# A nanobody against a RelE/ParE family toxin

A glutamate projects from a helix of the target, a type II toxin-antitoxin system RelE/ParE family toxin from Campylobacterales. In the starting model, the nanobody's CDR1 and CDR3 loops both reach this acid, while CDR2 lies over neighboring hydrophobic and polar residues. All structures and binding effects described here are computed, not measured.

Target sequence: MTDYVLEFHPSALKELKKLDNQIQNFVIISIEIFINSYSVEYENEMVKSSKIKKLKGKWQGFFRLRLRNYRVIYEKIDNKLVIHIVRIAHRKEVY

Starting nanobody: EVQLVESGGGVVQPGGSLRLSCVASRITSRRLLMAWYRQTPGNQRDWLATINFLDTTNYADSVKGRFTVSRDNAKNTVYLQMNSLRPEDTALYYCRDEVYQYWGQGTLVTVSS

The two are predicted to dock like this:
């Protein structure tokens, strides 16, 4: 049983704190459920369904998770079993 | 999996104060969104307050200004400070993990003279 640890970059915490309280809690619940269900197979299924996008170029190694009108950018630090959330932004603010 | 244990209930006079505690007995949840509810006999559980891991809080109108929710991450504890208690605050008080919908067993608060 391998559980990834959830970590937030300070900039992602600031972005999350700026969200309206209801959206803040929605994003928190959604991220926790995602992390608790996380596996490479689960992530691959979500990429196929366009819920997750594997980013390229200067964002190589990062992924973008879609949560309604919001996007969560994360990376995996596999040797530490960490999912590191680096951005939380409205879809119009994320490329 | 997660067991939530409330404590701090008791008998208090109108106008008095109590502090309830909610401790997770097994740490298998990150406890990112926690809430307090209360229930009187024959009624559904009423939501009172919510706190997330960023200390963002929300309150039901019936308790705003009288109740304060807080957390201590080092102790895996969420608190409910209840001030200016009234007889209608008499109830069984529960904490809940809002992500996984786990309930504690409840702690009884009785407000009477």
């Amino acid at each position: 049983m391998t559980d990834y640890v959830l970590e937030f970059h300070p900039s992602a915490l600031k972005e999350l704190k700026k969200l309206d309280n209801q959206i803040q809690n929605f994003v928190i619940i959604s991220i926790e459920i995602f992390i608790n269900s996380y596996s490479v197979e689960y992530e691959n299924e979500m990429v196929k369904s366009s819920k997750i996008k594997k980013l390229k170029g200067k964002w190589q190694g990062f992924f973008r998770l879609r949560l309604r009108n919001y996007r969560v950018i994360y990376e995996k630090i596999d040797n530490k079993l960490v999912i590191h959330i680096v951005r939380i932004a409205h879809r119009k603010e994320v490329y | 999996e997660v067991q939530l244990v409330e404590s701090g209930g008791g008998v208090v006079q109108p106008g008095g104060s109590l502090r309830l505690s909610c401790v997770a007995s097994r740490i298998t949840s990150r406890r990112l969104l926690m809430a307090w509810y209360r229930q009187t006999p024959g009624n559904q559980r009423d939501w009172l307050a919510t706190i997330n891991f960023l200390d963002t809080t929300n309150y039901a109108d019936s308790v705003k200004g009288r109740f304060t929710v807080s957390r201590d991450n080092a102790k895996n504890t969420v608190y409910l400070q209840m001030n200016s208690l009234r007889p209608e605050d008499t109830a069984l008080y529960y904490c809940r993990d809002e992500v996984y919908q786990y309930w504690g067993q409840g702690t009884l608060v009785t407000v009477s003279s």

Numbering is sequential along each chain and follows no antibody scheme. Each round alters the template, meaning the best nanobody so far, and is compared with it.

## CDR3 and the CDR2 loop

In the first round, isoleucine in place of Val99 in CDR3 is likely a large improvement. Both side chains rest against the target's Ile29 and Glu32, so the added carbon probably fills the same space more completely. The binder's Arg30 loses its close packing against Glu32 but keeps the salt bridge. This variant becomes the template.

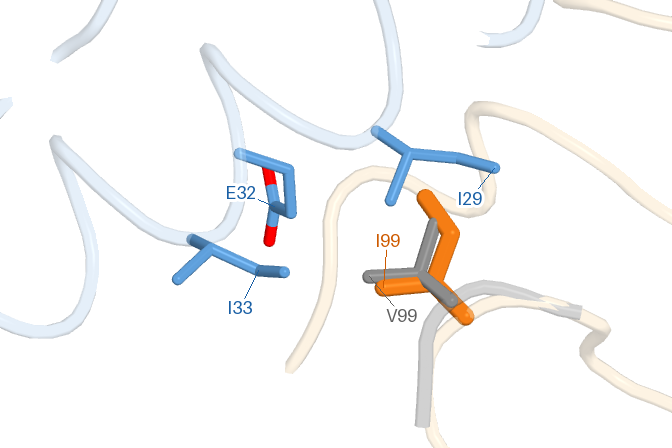
Isoleucine (orange) in place of Val99 (gray), with the target's Ile29, Glu32 and Ile33 (blue). Throughout, dashed lines are the polar contacts of just the one model drawn; a bond that most other predictions lack is treated as absent in the text.

With threonine in place of Asn52 in CDR2, the variant is predicted to bind far more weakly than the template. Asn52 hydrogen-bonds to the target's Gln24 and Asn25 and lies against Ile28, whereas the variant cannot be placed reliably. Threonine's shorter reach and lone hydroxyl may be unable to serve both amides.

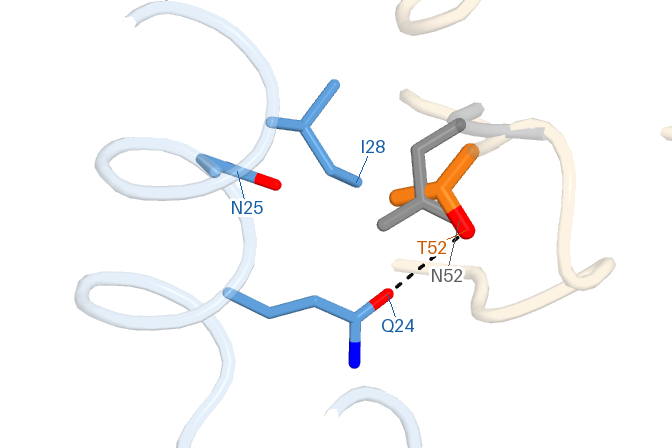
Threonine in place of Asn52, with the target's Gln24, Asn25 and Ile28.

With asparagine in place of Leu54, modelled binding falls far below the template's. Leu54 covers the target's Leu16 and Lys17, and its backbone hydrogen-bonds to Lys17. No dependable complex emerges for the variant, plausibly because an amide is a poor partner for leucine and the carbon stem of lysine.

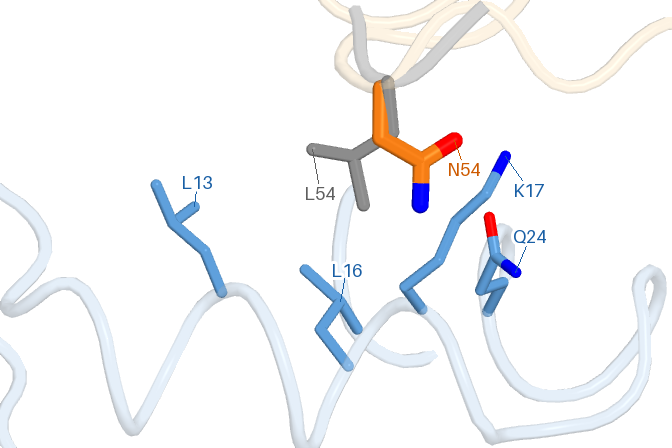
Asparagine in place of Leu54, overlaid on the earlier pose, with the target's Leu13, Leu16, Lys17 and Gln24.

Against the target, the form with aspartate in place of Ile99 is expected to perform much worse than the template. Its position is unresolved, but the substitution would remove hydrophobic cover from the target's Ile29 and put a negative charge beside Glu32.

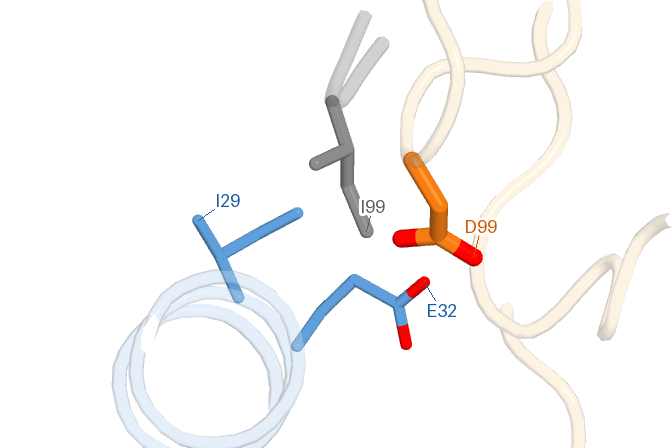
Aspartate in place of Ile99, with the target's Ile29 and Glu32.

Tyrosine in place of Asn58 is computed to be strongly unfavorable. Asn58 hydrogen-bonds to the target's Asn21, and the variant has no settled binding mode. The ring may be too bulky for this polar edge.

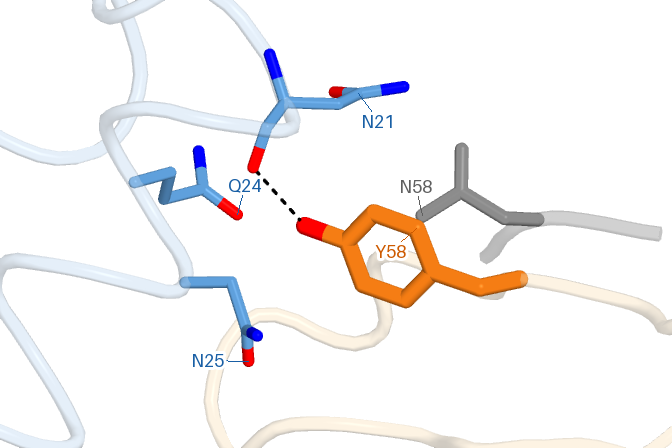
Tyrosine in place of Asn58, with the target's Asn21, Gln24 and Asn25.

## The hydrophobic patch and its surroundings

Leucine in place of Phe53 is likely a wash. The phenyl ring meets the target's Phe8, Leu13, Leu16 and Ile28. Leucine retains only Phe8 and Ile28, but the binder's Leu54 now reaches Leu13, which may compensate. An aromatic ring appears unnecessary here, though the template keeps Phe53.

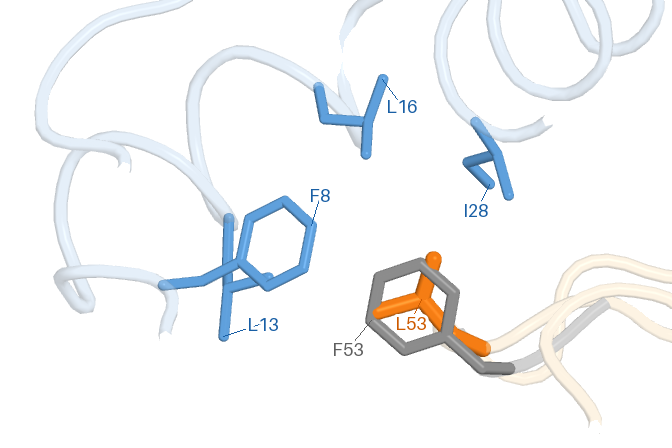
Leucine in place of Phe53, with the target's Phe8, Leu13, Leu16 and Ile28.

The next round combines tyrosine in place of Arg30, arginine in place of Thr56 and serine in place of Tyr100, and predicted binding is much weaker. In the template, Arg30 forms a salt bridge with the target's Glu32, Tyr100 hydrogen-bonds to that acid, and Thr56 bonds to Lys17 and Gln24. The variant's placement is uncertain. Lost charge pairing and an arginine near Lys17 are both possible causes, but their effects cannot be separated.

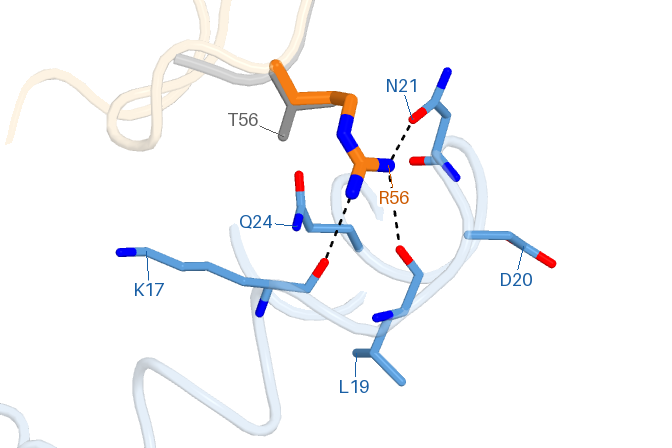
Arginine in place of Thr56, with the target's Lys17, Asp20, Asn21 and Gln24.

Tyrosine in place of Phe53 gives modelled binding that badly underperforms the template, with no credible docking. The only addition is a hydroxyl, which would face the target's nonpolar patch around Phe8 and Leu13. It probably crowds the patch or is buried without a partner.

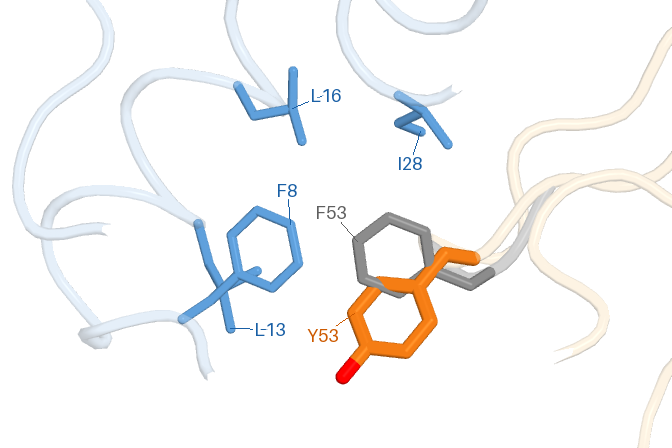
Tyrosine in place of Phe53, with the target's Phe8, Leu13, Leu16 and Ile28.

A form with glutamine in place of Arg30, glycine in place of Asn52 and tyrosine in place of Leu54 is expected to perform far worse. It gives up the charge that pairs with the target's Glu32 and the amide that bonds to Gln24 and Asn25, while adding bulk near Leu16. No trustworthy arrangement results, and any of these substitutions could be responsible.

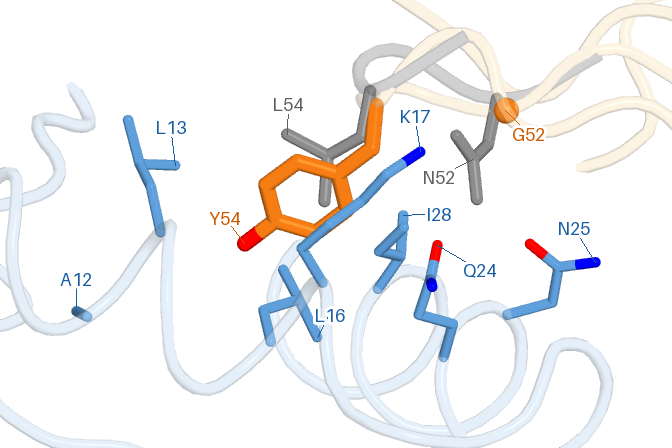
Tyrosine in place of Leu54 and glycine in place of Asn52, overlaid on the earlier pose, with the target's Leu16, Lys17, Gln24, Asn25 and Ile28.

Serine in place of Thr56 has essentially no computed effect, and the template stands. Serine keeps the hydrogen bond to the target's Gln24, but loses the bond to Lys17 and the packing against Asn21 and Gln24. Those lost contacts seem to contribute little.

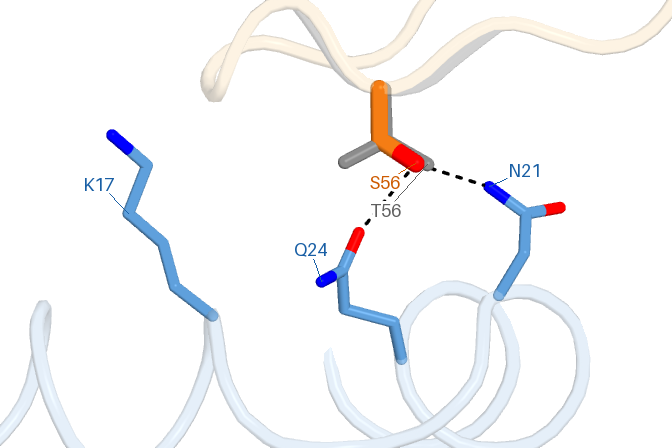
Serine in place of Thr56, with the target's Lys17, Asn21 and Gln24.

## The helix face and its flanks

Asparagine in place of Leu33 in CDR1 is likely a large setback. Leucine lies against the target's Asn25 and Ile29, while asparagine keeps Ile29 and hydrogen-bonds to Glu32. The loop's contacts also shift: the binder's Arg31 takes over from Arg30 at the target's Leu6 and Glu32, and the binder's Leu32 leaves Ile28. The new polar bonds apparently do not repay the lost packing.

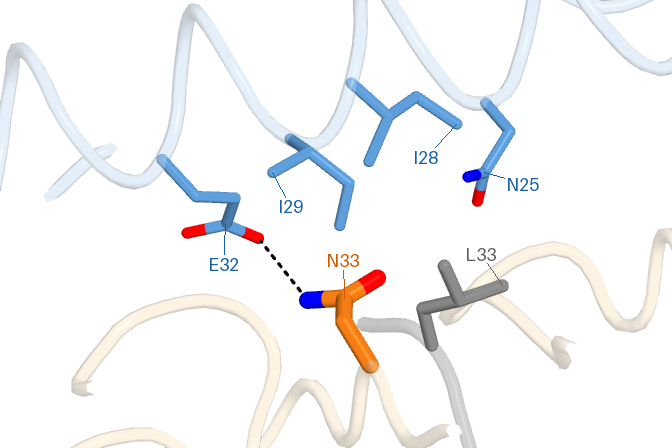
Asparagine in place of Leu33, with the target's Asn25, Ile28, Ile29 and Glu32.

With leucine in place of Ile99, the variant is predicted to bind far more weakly. The contacts with the target's Ile29 and Glu32 give way to an unresolved complex. Because the side chains are isomers, shape is the probable cause: valine and isoleucine branch at the beta carbon, and leucine branches one carbon farther out.

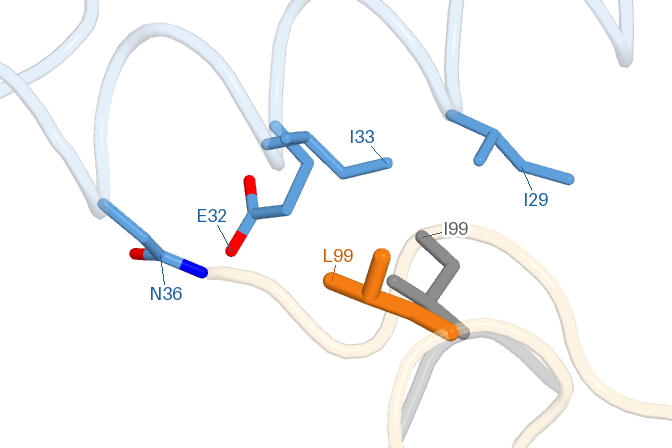
Leucine in place of Ile99, with the target's Ile29, Glu32, Ile33 and Asn36.

With alanine in place of Leu54, modelled binding trails the template by a wide margin and the orientation is uncertain. A methyl group probably cannot cover the target's Leu16 and Lys17. Together with the asparagine result, this suggests that the position needs both size and nonpolar character.

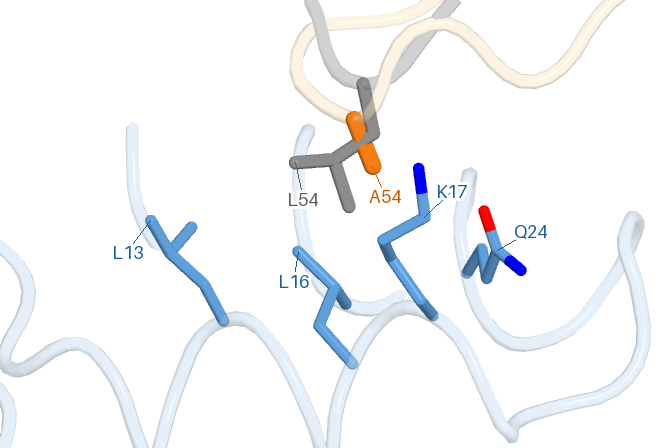
Alanine in place of Leu54, with the target's Leu13, Leu16, Lys17 and Gln24.

The form with glutamine in place of Arg30, phenylalanine in place of Leu54 and aspartate in place of Tyr100 is expected to perform much worse. Near the target's Glu32, it removes a positive charge and adds a negative one. It yields no reliable model, and these accompanying changes prevent a separate verdict on phenylalanine beside the target's Leu16.

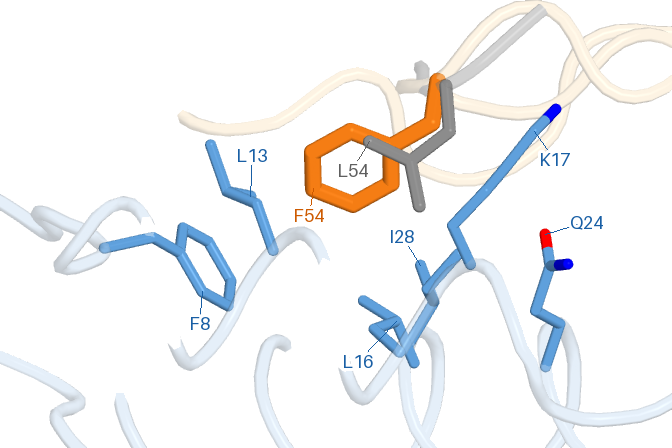
Phenylalanine in place of Leu54, overlaid on the earlier pose, with the target's Phe8, Leu13, Leu16 and Lys17.

Together, glutamine in place of Ser29, arginine in place of Asn52 and lysine in place of Thr56 are computed to be strongly unfavorable. Ser29 has no lasting contact, but the other substitutions replace compact partners of the target's Gln24 with long cations. Crowding or repulsion from Lys17 could explain why the variant finds no definite position, though no substitution is isolated.

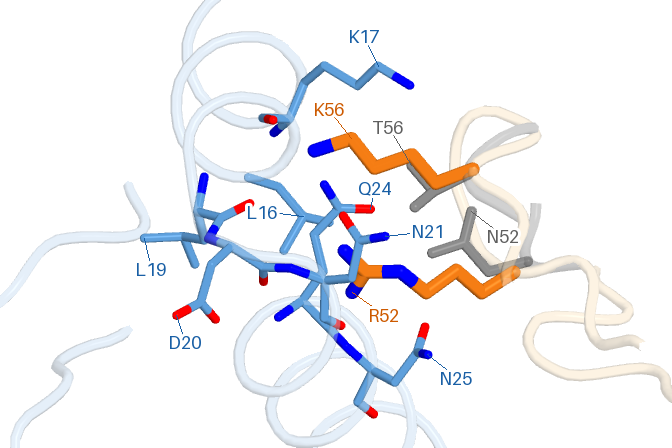
Arginine in place of Asn52 and lysine in place of Thr56, overlaid on the earlier pose, with the target's Lys17, Asn21, Gln24 and Asn25.

Isoleucine in place of Leu33 is likely an improvement. It keeps the target's Asn25 and Ile29 and also reaches Ile28, suggesting that its branching fits the helix better. The binder's Arg30 gains a hydrogen bond to the backbone of the target's Tyr4, while the backbone of the binder's Thr57 loses one to Asn21. This variant becomes the template.

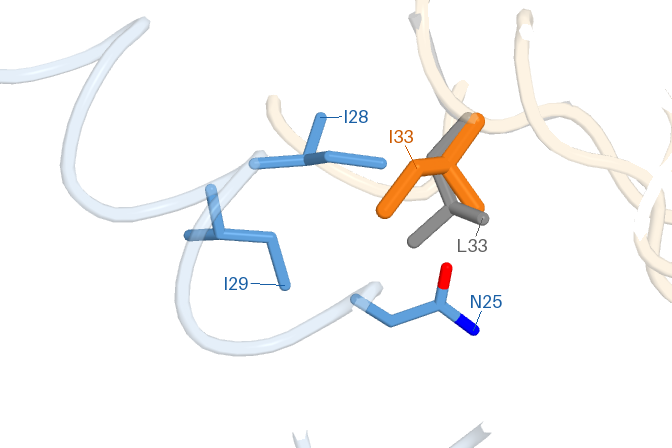
Isoleucine in place of Leu33, with the target's Asn25, Ile28 and Ile29.

## CDR2 and the rim around the glutamate

With methionine in place of Phe53, glycine in place of Asp55 and asparagine in place of Tyr100, the variant is predicted to bind more tightly. Met53 keeps the target's Phe8 and Ile28 but not Leu13 or Leu16, and Gly55 drops a marginal contact with Lys17. Asn100 hydrogen-bonds to both Glu32 and Asn36, where tyrosine bonded only to Glu32.

Elsewhere, the binder's Arg30 gains contact with the target's Ile35 and a hydrogen bond to Asn36. The binder's Leu54 and Thr56 lose their bonds to Lys17, and Leu54 replaces Thr56 in packing against Gln24. The richer network around Glu32 may explain the gain, but no single substitution can be credited. All three enter the template.

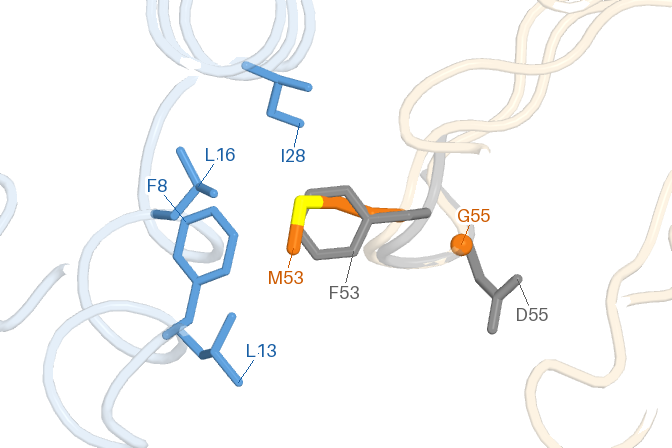
Methionine in place of Phe53 and glycine in place of Asp55, with the target's Phe8, Leu13, Leu16 and Ile28.

With asparagine in place of Thr57, modelled binding parallels the template's, and the substitution is not retained. Threonine only grazes the target's Asn21 and asparagine makes no persistent contact, so little seems to be at stake.

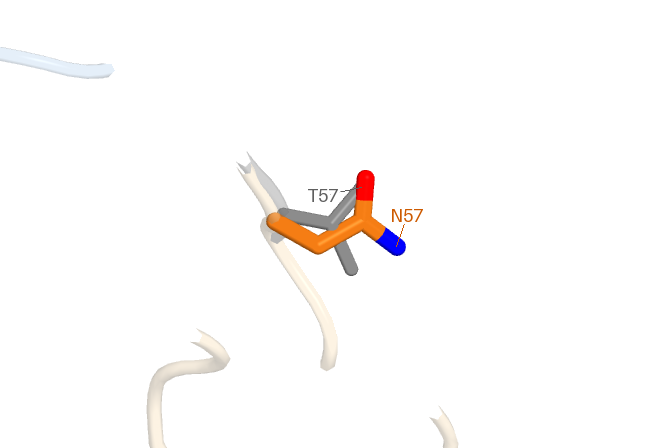
Asparagine in place of Thr57, with no target residue close enough to be drawn.

The form with leucine in place of Met53, aspartate in place of Asn58 and serine in place of Asn100 is expected to perform far worse. Leu53 preserves the contacts with the target's Phe8 and Ile28, and position 58 has no steady partner before or after. Ser100 loses the hydrogen bonds to Glu32 and Asn36, the most evident cost, although it is not tested alone. The decline occurs even though the binder's Asp97 no longer sits close to the like-charged Glu32.

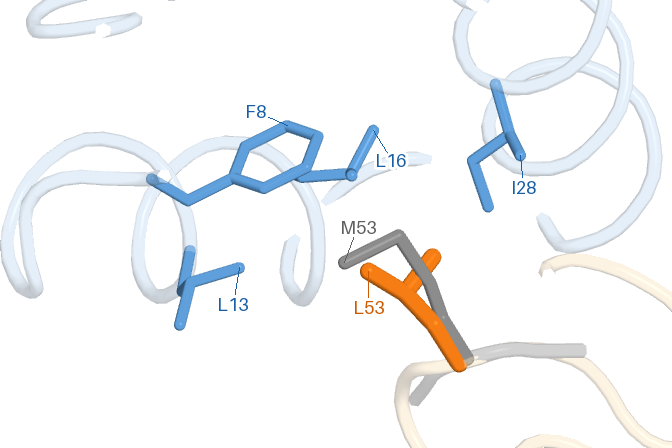
Leucine in place of Met53, with the target's Phe8, Leu13, Leu16 and Ile28.

## What the target wants from a binder

The best design carries Ile33, Met53, Gly55, Ile99 and Asn100. It is predicted to bind far better than the starting nanobody, with moderate confidence in the modelled interface.

Final nanobody: EVQLVESGGGVVQPGGSLRLSCVASRITSRRLIMAWYRQTPGNQRDWLATINMLGTTNYADSVKGRFTVSRDNAKNTVYLQMNSLRPEDTALYYCRDEINQYWGQGTLVTVSS

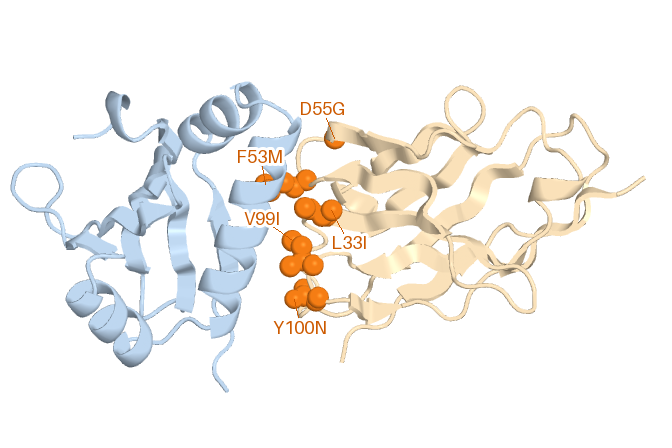
The final complex, with the target in pale blue, the binder in pale orange and side chains that differ from the start as orange spheres.

The predictions favor beta-branched hydrophobic side chains against the target's Ile28 and Ile29, with isoleucine the best tested at binder positions 33 and 99. At position 53, the patch around the target's Phe8 accepts phenylalanine, leucine or, in combination, methionine. Position 54 favors leucine against the target's Leu16 and Lys17.

Around this core, the models favor asparagine at binder position 52 for the target's Gln24 and Asn25, and a small hydroxyl side chain at 56 for Gln24. The binder's Arg30 and Asn100 engage the target's Glu32 and Asn36, although neither is varied alone.

The predictions argue against asparagine at binder position 33, aspartate or leucine at 99, threonine at 52, tyrosine at 53 or 58, and small or polar residues at 54. More tentatively, since the evidence comes from combined substitutions, they disfavor removing Arg30 or placing long cations at 52 and 56.